A phenylalanine on a helix of the target, flanked by leucines, a proline and several basic side chains, was the landmark of this site. The target was a putative quinol monooxygenase from Shimia, possibly a single domain of it, and the binder was a nanobody. All structures and binding outcomes here were computed, not measured.

Target sequence: MPVFVVVAEVEAGDGHEETMAAELDVLAKASRAEAGCVQYSLCEEEGAIGTWLIYEVWQSEMHWRQHLETDVFRAFKFDVLPNIGRLSARKFRLVR

Starting nanobody: EVQLVESGGGLVQAGGSLRLSCVASGIISGLDEIAWYRQPPGNERDWVATIDDEFIFYADSVKGRFTVSRDNAKNTLYLQMNSLEPEDTATYYCWDQDNNIWGQGTLVTVSS

The two are predicted to dock like this:
């Protein structure tokens, strides 16, 4: 079955770069342990302090949807993120 | 520049209903992430609900009672609040994550 690919961009507000980095590390570690997580790569953007890219590969869209319902994701997205930055995500289909 | 203006707050008896509106001004091409938060008197801001593309998320405390919807023609996000409880008393804010823009808030008071 084709994998489900997500690319997320995260940007810290000014002065929140260290806090965001710590929060993303927690999120990435937990996410890698989730059922159906094939890859969860947290990357810093070269030349842009406070900007990250997350490259996610899930066995299926259902696994990614379950990820959105986890306590760690919900705490990050809804309780932490509004205070320190922003996140956007784009979904992709693997074609080769 | 995007601005968010909430309205529809007021005083309502427990068990009642209110519909809040969040009107976005400016050019919005496709709605990104817009959320409802609330701040009870003397307490921290709590998450209520979020529209994120095709997904709608609700806090457990409001699930089944509150419904988020939107009218793209009017650039308006709605929060329908049913079966209101005194614990729902708060100032309600809408928030645009991508632009980090908060509305001014609208006060909801639920009396027993």
């Amino acid at each position: 079955m084709p994998v489900f690919v997500v690319v997320a961009e995260v940007e810290a507000g000014d002065g929140h770069e260290e806090t965001m980095a710590a929060e993303l590390d927690v999120l990435a570690k937990a996410s890698r342990a989730e059922a159906g997580c094939v890859q969860y790569s947290l990357c810093e953007e070269e030349g842009a302090i406070g900007t990250w890219l997350i490259y996610e590969v899930w066995q299926s869209e259902m696994h990614w949807r379950q990820h959105l319902e986890t306590d760690v994701f919900r705490a990050f997205k809804f309780d932490v993120l509004p205070n320190i930055g922003r996140l956007s995500a784009r979904k992709f289909r693997l074609v080769r | 520049e995007v601005q968010l203006v909430e309205s529809g707050g007021g005083l309502v008896q427990a068990g009642g209903s209110l519909r809040l509106s969040c009107v976005a001004s400016g050019i919005i091409s496709g709605l990104d992430e817009i959320a409802w938060y609330r701040q009870p008197p003397g307490n921290e801001r709590d998450w209520v609900a979020t529209i994120d593309d095709e997904f709608i998320f609700y806090a457990d405390s409001v699930k089944g009672r509150f419904t988020v919807s939107r009218d793209n023609a009017k650039n308006t996000l709605y929060l329908q609040m049913n079966s209101l409880e005194p614990e729902d008393t708060a100032t309600y804010y809408c928030w645009d994550q991508d632009n980090n823009i908060w509305g001014q808030g609208t006060l909801v008071t639920v009396s027993s």

Numbering ran sequentially along each chain, without an antibody scheme. The landmark was target Phe78. In the starting model, binder Trp47, Thr50 and Phe57 lay against it, and binder Tyr37 hydrogen-bonded to its backbone. Binder Phe55 rested on target Trp64 and Arg65, and binder Trp95 on target Pro82. Acidic binder residues paired with the target's Arg65, Arg74, Lys77 and Lys91, while Gln97 in CDR3 reached the backbone of a target strand at Leu87. Each trial mutated the reference, meaning the best design so far, and was compared with it.

Trial 1 was p.Asp53Glu + p.Asn100Leu, and the prediction read as no real difference in affinity. In CDR2, Asp53 had formed a salt bridge with target Lys91, which the longer Glu53 did not hold despite its identical charge. In CDR3, Leu100 lay against target Arg86, where Asn100 had found no steady partner. Binder Phe55 also reached target Leu68, and binder Trp102 met target Pro82. New packing may have offset the lost charge pair, or neither mattered much. The starting design remained the reference.

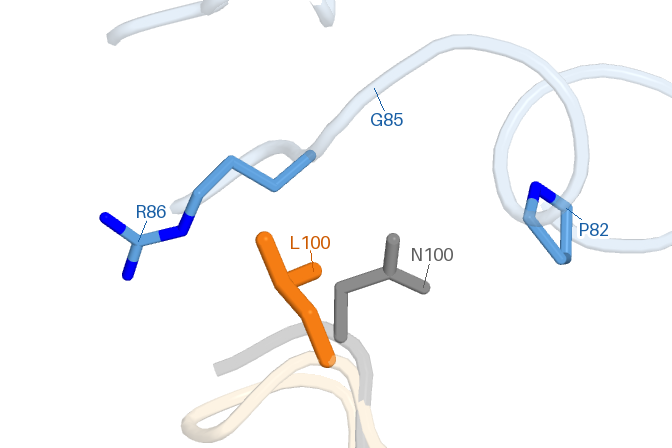
Binder p.Asn100Leu beside target Pro82, Gly85 and Arg86, with the old side chain in gray, the new one in orange and target residues in blue. In every panel, a dashed line is a polar contact in that particular model; the text follows the consensus of the predictions, so the two can differ.

As a variant of the reference, p.Asp53Gly + p.Glu54Asp (trial 2) was predicted to be an equally effective binder. Gly53 had no side chain to pair with target Lys91. Glu54 had bridged to target Arg65 while sitting near the like charge of target Glu61, and the shorter Asp54 did neither. These CDR2 salt bridges seemed dispensable, perhaps because exposed charges are already well solvated by water. Neither mutation was kept.

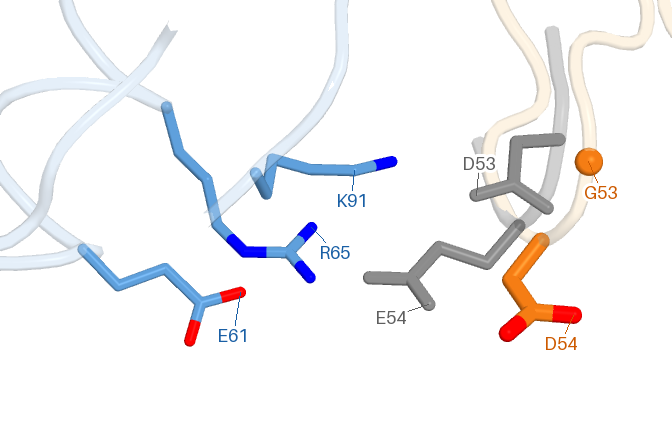
Binder p.Asp53Gly + p.Glu54Asp near target Glu61, Arg65 and Lys91.

The interface after p.Ile34Met + p.Gln97Asn (trial 3) was modelled as about as stable as before. Position 34 in CDR1 had no lasting contact with the target as either residue. Asn97, one methylene shorter than glutamine, still hydrogen-bonded to the backbone of target Leu87, so a shorter amide apparently sufficed in this setting. The reference was unchanged.

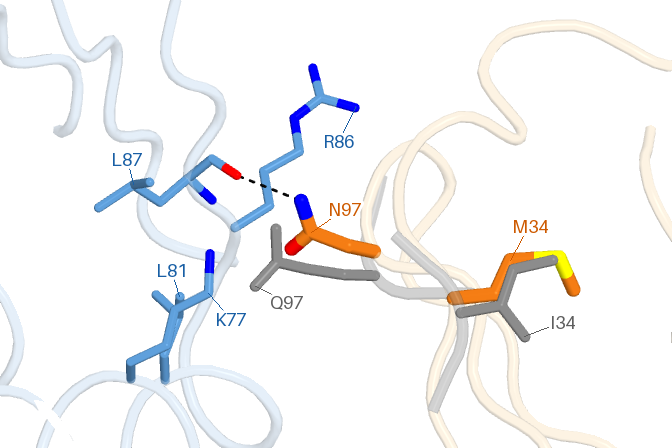
Binder p.Ile34Met + p.Gln97Asn, with target Lys77, Leu81, Arg86 and Leu87.

In trial 4, the p.Gln97Thr variant was expected to lose affinity. The complex could no longer be modelled with confidence, so the new contacts were unknown. Threonine is short, branches close to the main chain and lacks the amide shared by glutamine and asparagine. It may have been unable to reach the backbone of target Leu87 as they had. Gln97 stayed.

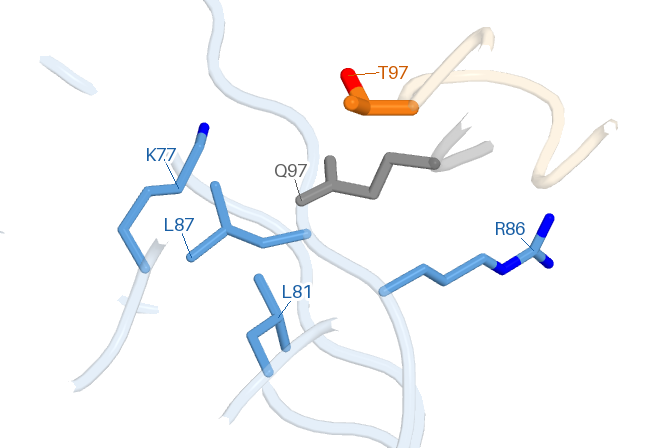
Binder p.Gln97Thr near target Lys77, Leu81, Arg86 and Leu87.

As for p.Phe55Lys + p.Tyr58His (trial 5), it was predicted to bind more loosely, and no reliable placement on the target emerged. Phe55 had covered target Trp64 and Arg65, and a lysine there would bring a positive charge next to the arginine. Tyr58 had bonded to target Arg74 through its backbone, which histidine could in principle also do. That made Lys55 the likelier cause, though the pair was not separated. Both were dropped.

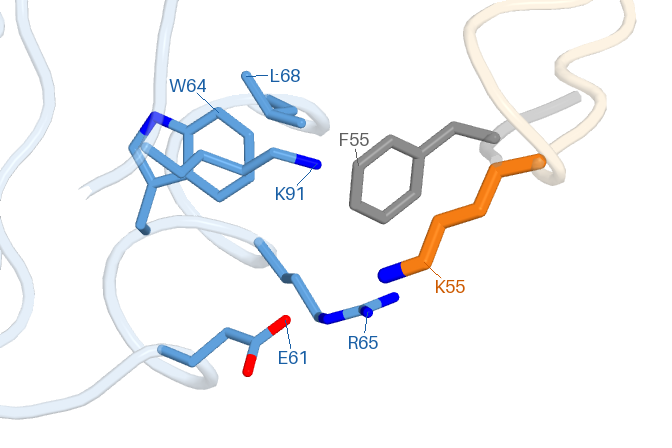
Binder p.Phe55Lys, laid onto the earlier design's pose, with target Glu61, Trp64, Arg65, Leu68 and Lys91.

The read on trial 6, p.Phe55Trp, was a probable loss in computed affinity. Again the binding geometry was uncertain. Tryptophan preserved the aromatic character of Phe55, so aromaticity alone was evidently not enough beside target Trp64 and Arg65. The larger indole may not have fitted there. The mutation was discarded.

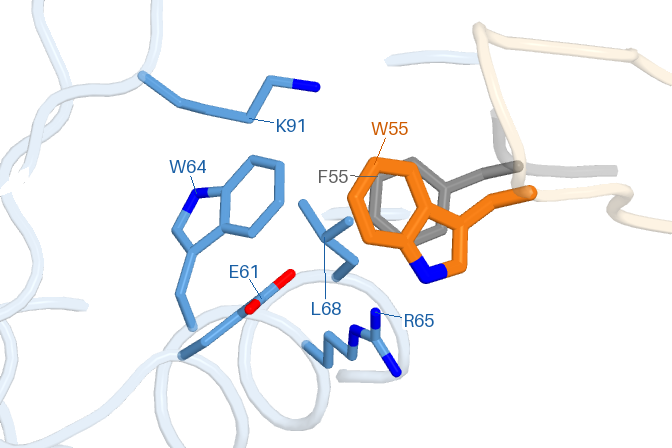
Binder p.Phe55Trp among target Glu61, Trp64, Arg65, Leu68 and Lys91.

Relative to the reference, p.Glu54Asp alone (trial 7) was an equally good binder by prediction. As in trial 2, shortening the side chain removed both the salt bridge to target Arg65 and the close approach to target Glu61. An attraction and a repulsion plausibly cancelled, leaving position 54 with little net contribution. Glu54 was retained.

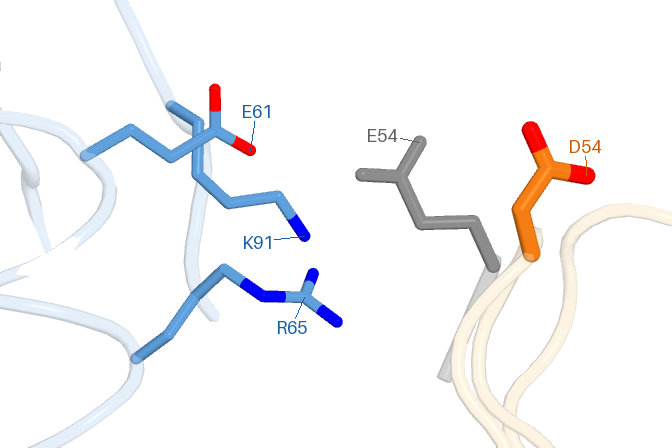
Binder p.Glu54Asp near target Glu61, Arg65 and Lys91.

With p.Thr50Ser + p.Ala59Leu (trial 8), the modelled interface was plausibly less stable. Both positions lay in CDR2, where Thr50 had pressed on target Phe78 and Ala59 had only grazed target Arg74. Serine lacks threonine's methyl group, and leucine adds considerable bulk. Either thinner packing or crowding could have been responsible, but the variant gave no dependable structure to distinguish them. It was not carried forward.

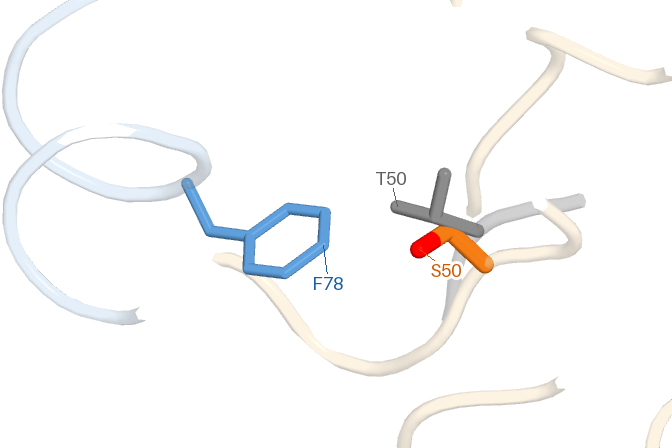
Binder p.Thr50Ser beside target Phe78.

The p.Glu33Asp + p.Phe55Ile variant of trial 9 was expected to gain affinity. Asp33 in CDR1 kept the salt bridge to target Lys77 on a shorter side chain, and Ile55 still packed against target Trp64 and Arg65. Nearby, binder Asp52 settled against target Lys77, while binder Glu54 left both its partner Arg65 and the repulsive Glu61. A compact hydrophobic residue may have suited position 55 better than lysine or tryptophan had, although the credit could not be divided between the mutations. This variant became the reference.

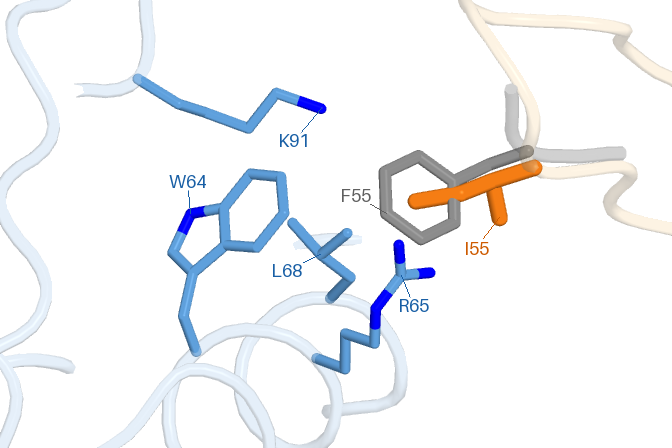
Binder p.Phe55Ile with target Trp64, Arg65, Leu68 and Lys91.

Next came p.Asp98Ser + p.Asn100Gly (trial 10), predicted to bind much more tightly. Ser98 kept the backbone hydrogen bond that Asp98 had made to target Arg86 and added packing on target Ser88. Gly100 merely brushed target Arg86. The wider changes were more striking: binder Gln97 gained a hydrogen bond to target Lys77 and packing on target Leu81, and binder Asp52 took over the salt bridge to target Lys91 from Asp53. Binder Trp47 and Tyr58 both let go of target Arg74. Smaller, uncharged residues may have allowed CDR3 to sit more snugly along the target strand. The pair was adopted together as the new reference.

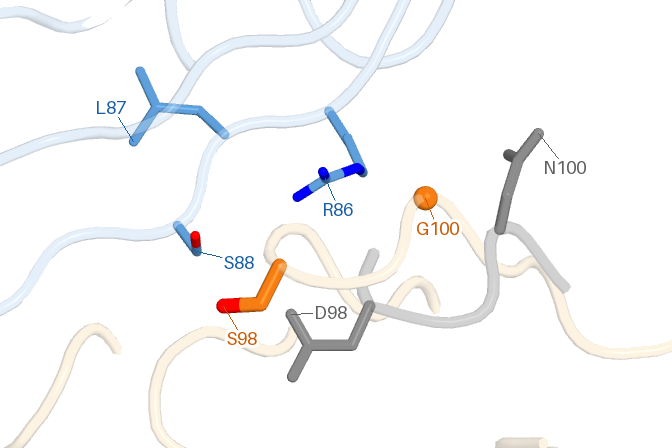
Binder p.Asp98Ser + p.Asn100Gly along target Arg86, Leu87 and Ser88.

For p.Thr50Ser + p.Phe57Tyr (trial 11), the prediction pointed to a large loss in affinity. Ser50 scarcely reached target Phe78. Tyr57 stayed on that ring and gained a hydrogen bond and packing with target Glu69, but gave up the contact Phe57 had made with target Leu68. Binder Asp53 paired with target Arg65 and Lys91, while Asp52 lost Lys91 and Ile55 slipped off target Trp64. The new polar contacts apparently did not compensate for thinner hydrophobic packing. The trial 10 design remained the reference.

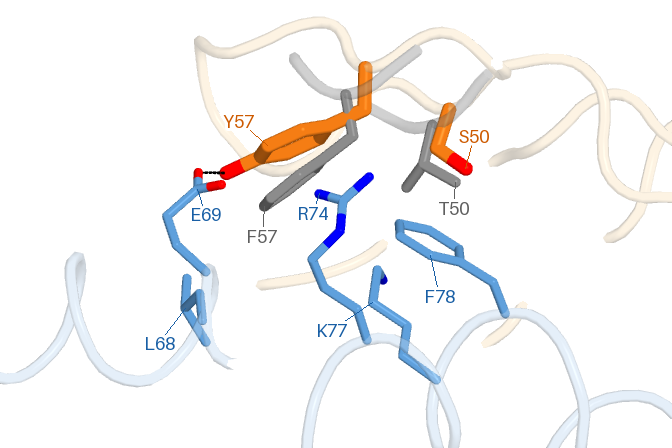
Binder p.Thr50Ser + p.Phe57Tyr with target Leu68, Glu69, Arg74, Lys77 and Phe78.

Compared with the reference, p.Thr50Gly + p.Ser98Ile (trial 12) was a far weaker binder in the model. Gly50 left target Phe78 almost untouched, although binder Ala35 now met the ring. Ile98 kept serine's contacts with target Arg86 and Ser88. CDR2 appeared to shift: Ile55 left target Trp64 and Arg65, Asp52 exchanged target Lys91 for packing on Leu68, and Asp53 came near the like charge of target Glu61. Every variant that trimmed Thr50 had fared worse, suggesting a role for its methyl group, but each had carried another mutation. Neither change was kept.

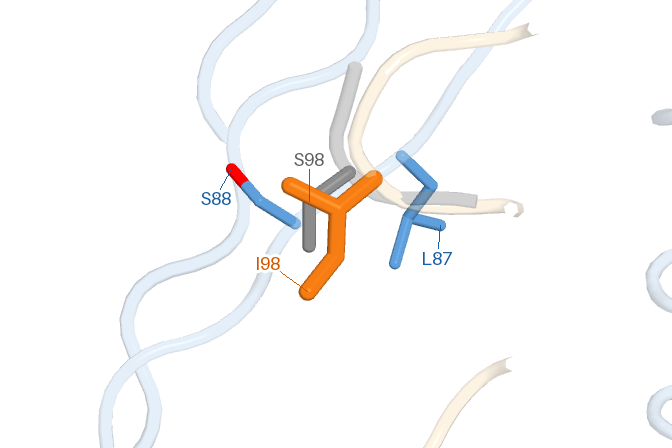
Binder p.Ser98Ile beside target Leu87 and Ser88.

After p.Gln97Asn + p.Ser98Asp (trial 13), the computed interface was much less stable. Asn97 still bonded to the backbone of target Leu87, but lost glutamine's hydrogen bond to target Lys77, its packing on target Leu81 and Leu87, and its main-chain pairing with Leu87. Asp98 kept the backbone bond to target Arg86 but not the packing on Ser88. Older contacts returned, binder Trp47 with target Arg74 and binder Asp53 with target Lys91, as Asp52 lost its hold on Lys91 and its packing on Lys77. Asparagine had been tolerated in trial 3, so glutamine's length may have mattered only once CDR3 had resettled, or restoring Asp98 may itself have undone that fit. The reference stood.

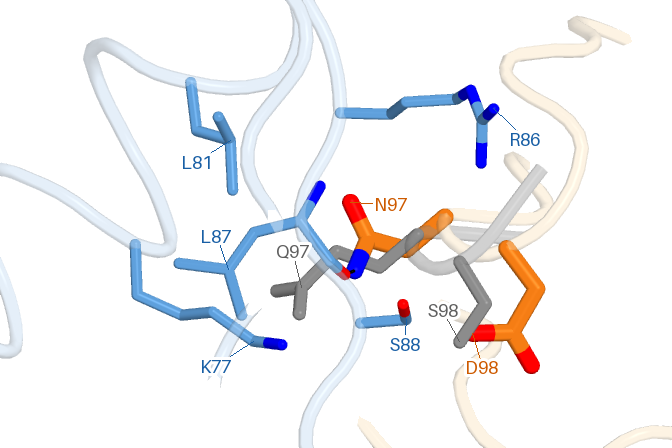
Binder p.Gln97Asn + p.Ser98Asp with target Lys77, Leu81, Arg86, Leu87 and Ser88.

In trial 14, p.Ser98Gln + p.Asn99Arg was expected to lose affinity. Gln98 preserved the contacts with target Arg86 and Ser88, and Arg99, like Asn99, only skimmed target Arg86, so the local contacts did not explain the result. Elsewhere, binder Asp52 lost target Lys91, binder Ile55 lost target Trp64, and binder Gln97 stopped packing on target Leu87. Extra bulk, or a positive charge near a basic surface, may have nudged the binder out of place. Both mutations were dropped.

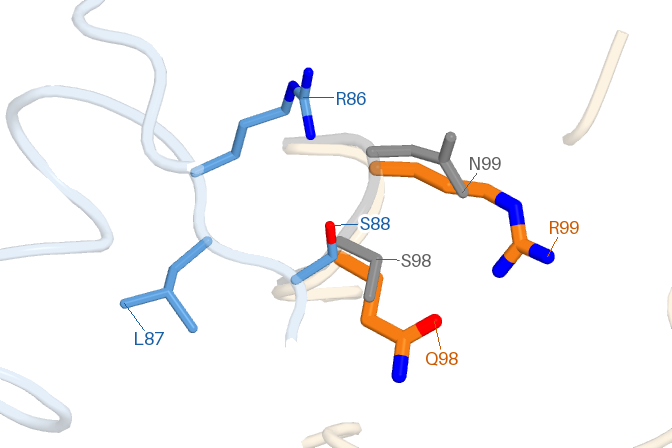
Binder p.Ser98Gln + p.Asn99Arg along target Arg86, Leu87 and Ser88.

Turning to p.Phe57Trp (trial 15), the model had it binding more tightly. Trp57 kept the phenylalanine's packing on target Leu68 and Phe78, extended it to target Lys77, and hydrogen-bonded to target Glu69. Binder Asp52 stopped packing on Lys77 but kept its salt bridges. An indole offers a broad nonpolar face and an NH donor, which plausibly let it reach Glu69 without abandoning Leu68 as Tyr57 had. As a lone mutation it could take the credit, and the variant became the reference.

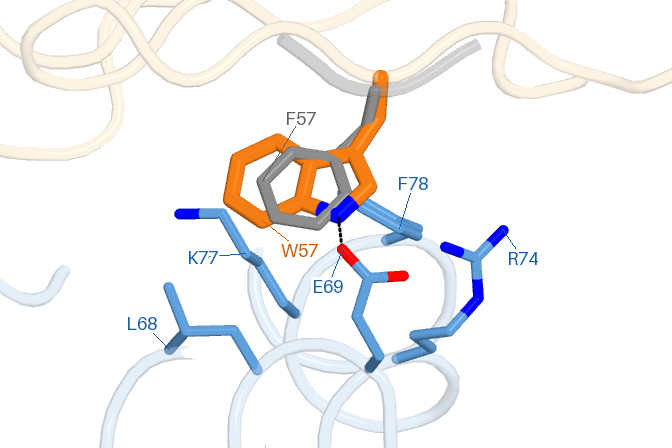
Binder p.Phe57Trp among target Leu68, Glu69, Arg74, Lys77 and Phe78.

The read on p.Asp52Asn + p.Trp95Tyr (trial 16) was a steep fall in predicted affinity. Asp52 had bridged target Lys77 and Lys91, whereas neutral Asn52 held no steady contact. Tyr95 stayed on target Pro82 and bonded to the backbone of target Gly85, but lost tryptophan's packing on Leu81. Binder Gln97 gave up its packing and side-chain bond with target Leu87 and leaned on Lys77, while binder Trp57 gained a bond to the backbone of target Leu68. Lost charge pairing and reduced hydrophobic cover could both have contributed. The variant was set aside.

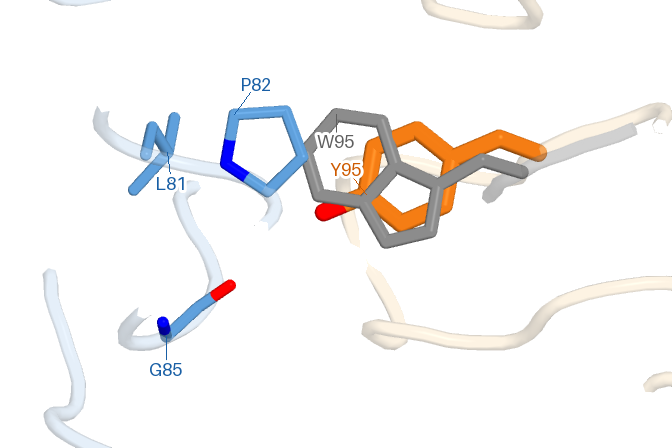
Binder p.Trp95Tyr near target Leu81, Pro82 and Gly85.

The best design overall was that of trial 15, carrying p.Glu33Asp + p.Phe55Ile + p.Phe57Trp + p.Asp98Ser + p.Asn100Gly. It was predicted to bind far better than the start, with a confidently modelled interface.

Final nanobody: EVQLVESGGGLVQAGGSLRLSCVASGIISGLDDIAWYRQPPGNERDWVATIDDEIIWYADSVKGRFTVSRDNAKNTLYLQMNSLEPEDTATYYCWDQSNGIWGQGTLVTVSS

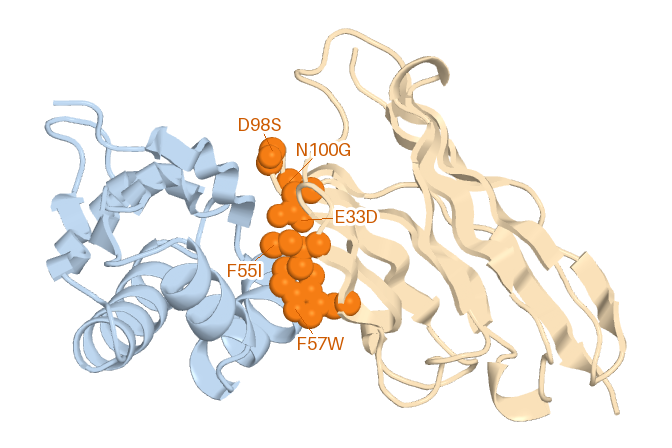
The whole final complex, with the target in pale blue, the binder in pale orange and side chains that differ from the start as orange spheres.

For this target, the predictions favored close hydrophobic cover of its helices. Binder Trp47, Thr50 and Trp57 surrounded target Phe78, with Trp57 also reaching Leu68 and donating a hydrogen bond to Glu69. Compact Ile55 sat on target Trp64 and Arg65, and the binder's aromatic Tyr37, Trp95 and Trp102 covered target Pro82. The favored charges were aspartates at binder positions 33 and 52, facing target Lys77 and, for Asp52, Lys91; the salt bridges from positions 53 and 54 appeared expendable. Along the target strand, the models preferred the long amide of binder Gln97 at Leu87, supported by small, neutral Ser98 and Gly100.

The predictions argued against tryptophan at binder position 55 and threonine at 97. Less certainly, because these came in pairs, they disfavored shrinking Thr50 or Trp95, neutralizing Asp52, placing lysine at 55 or arginine at 99, and putting a larger or acidic residue at 98. New polar contacts did not rescue variants that had given up hydrophobic packing.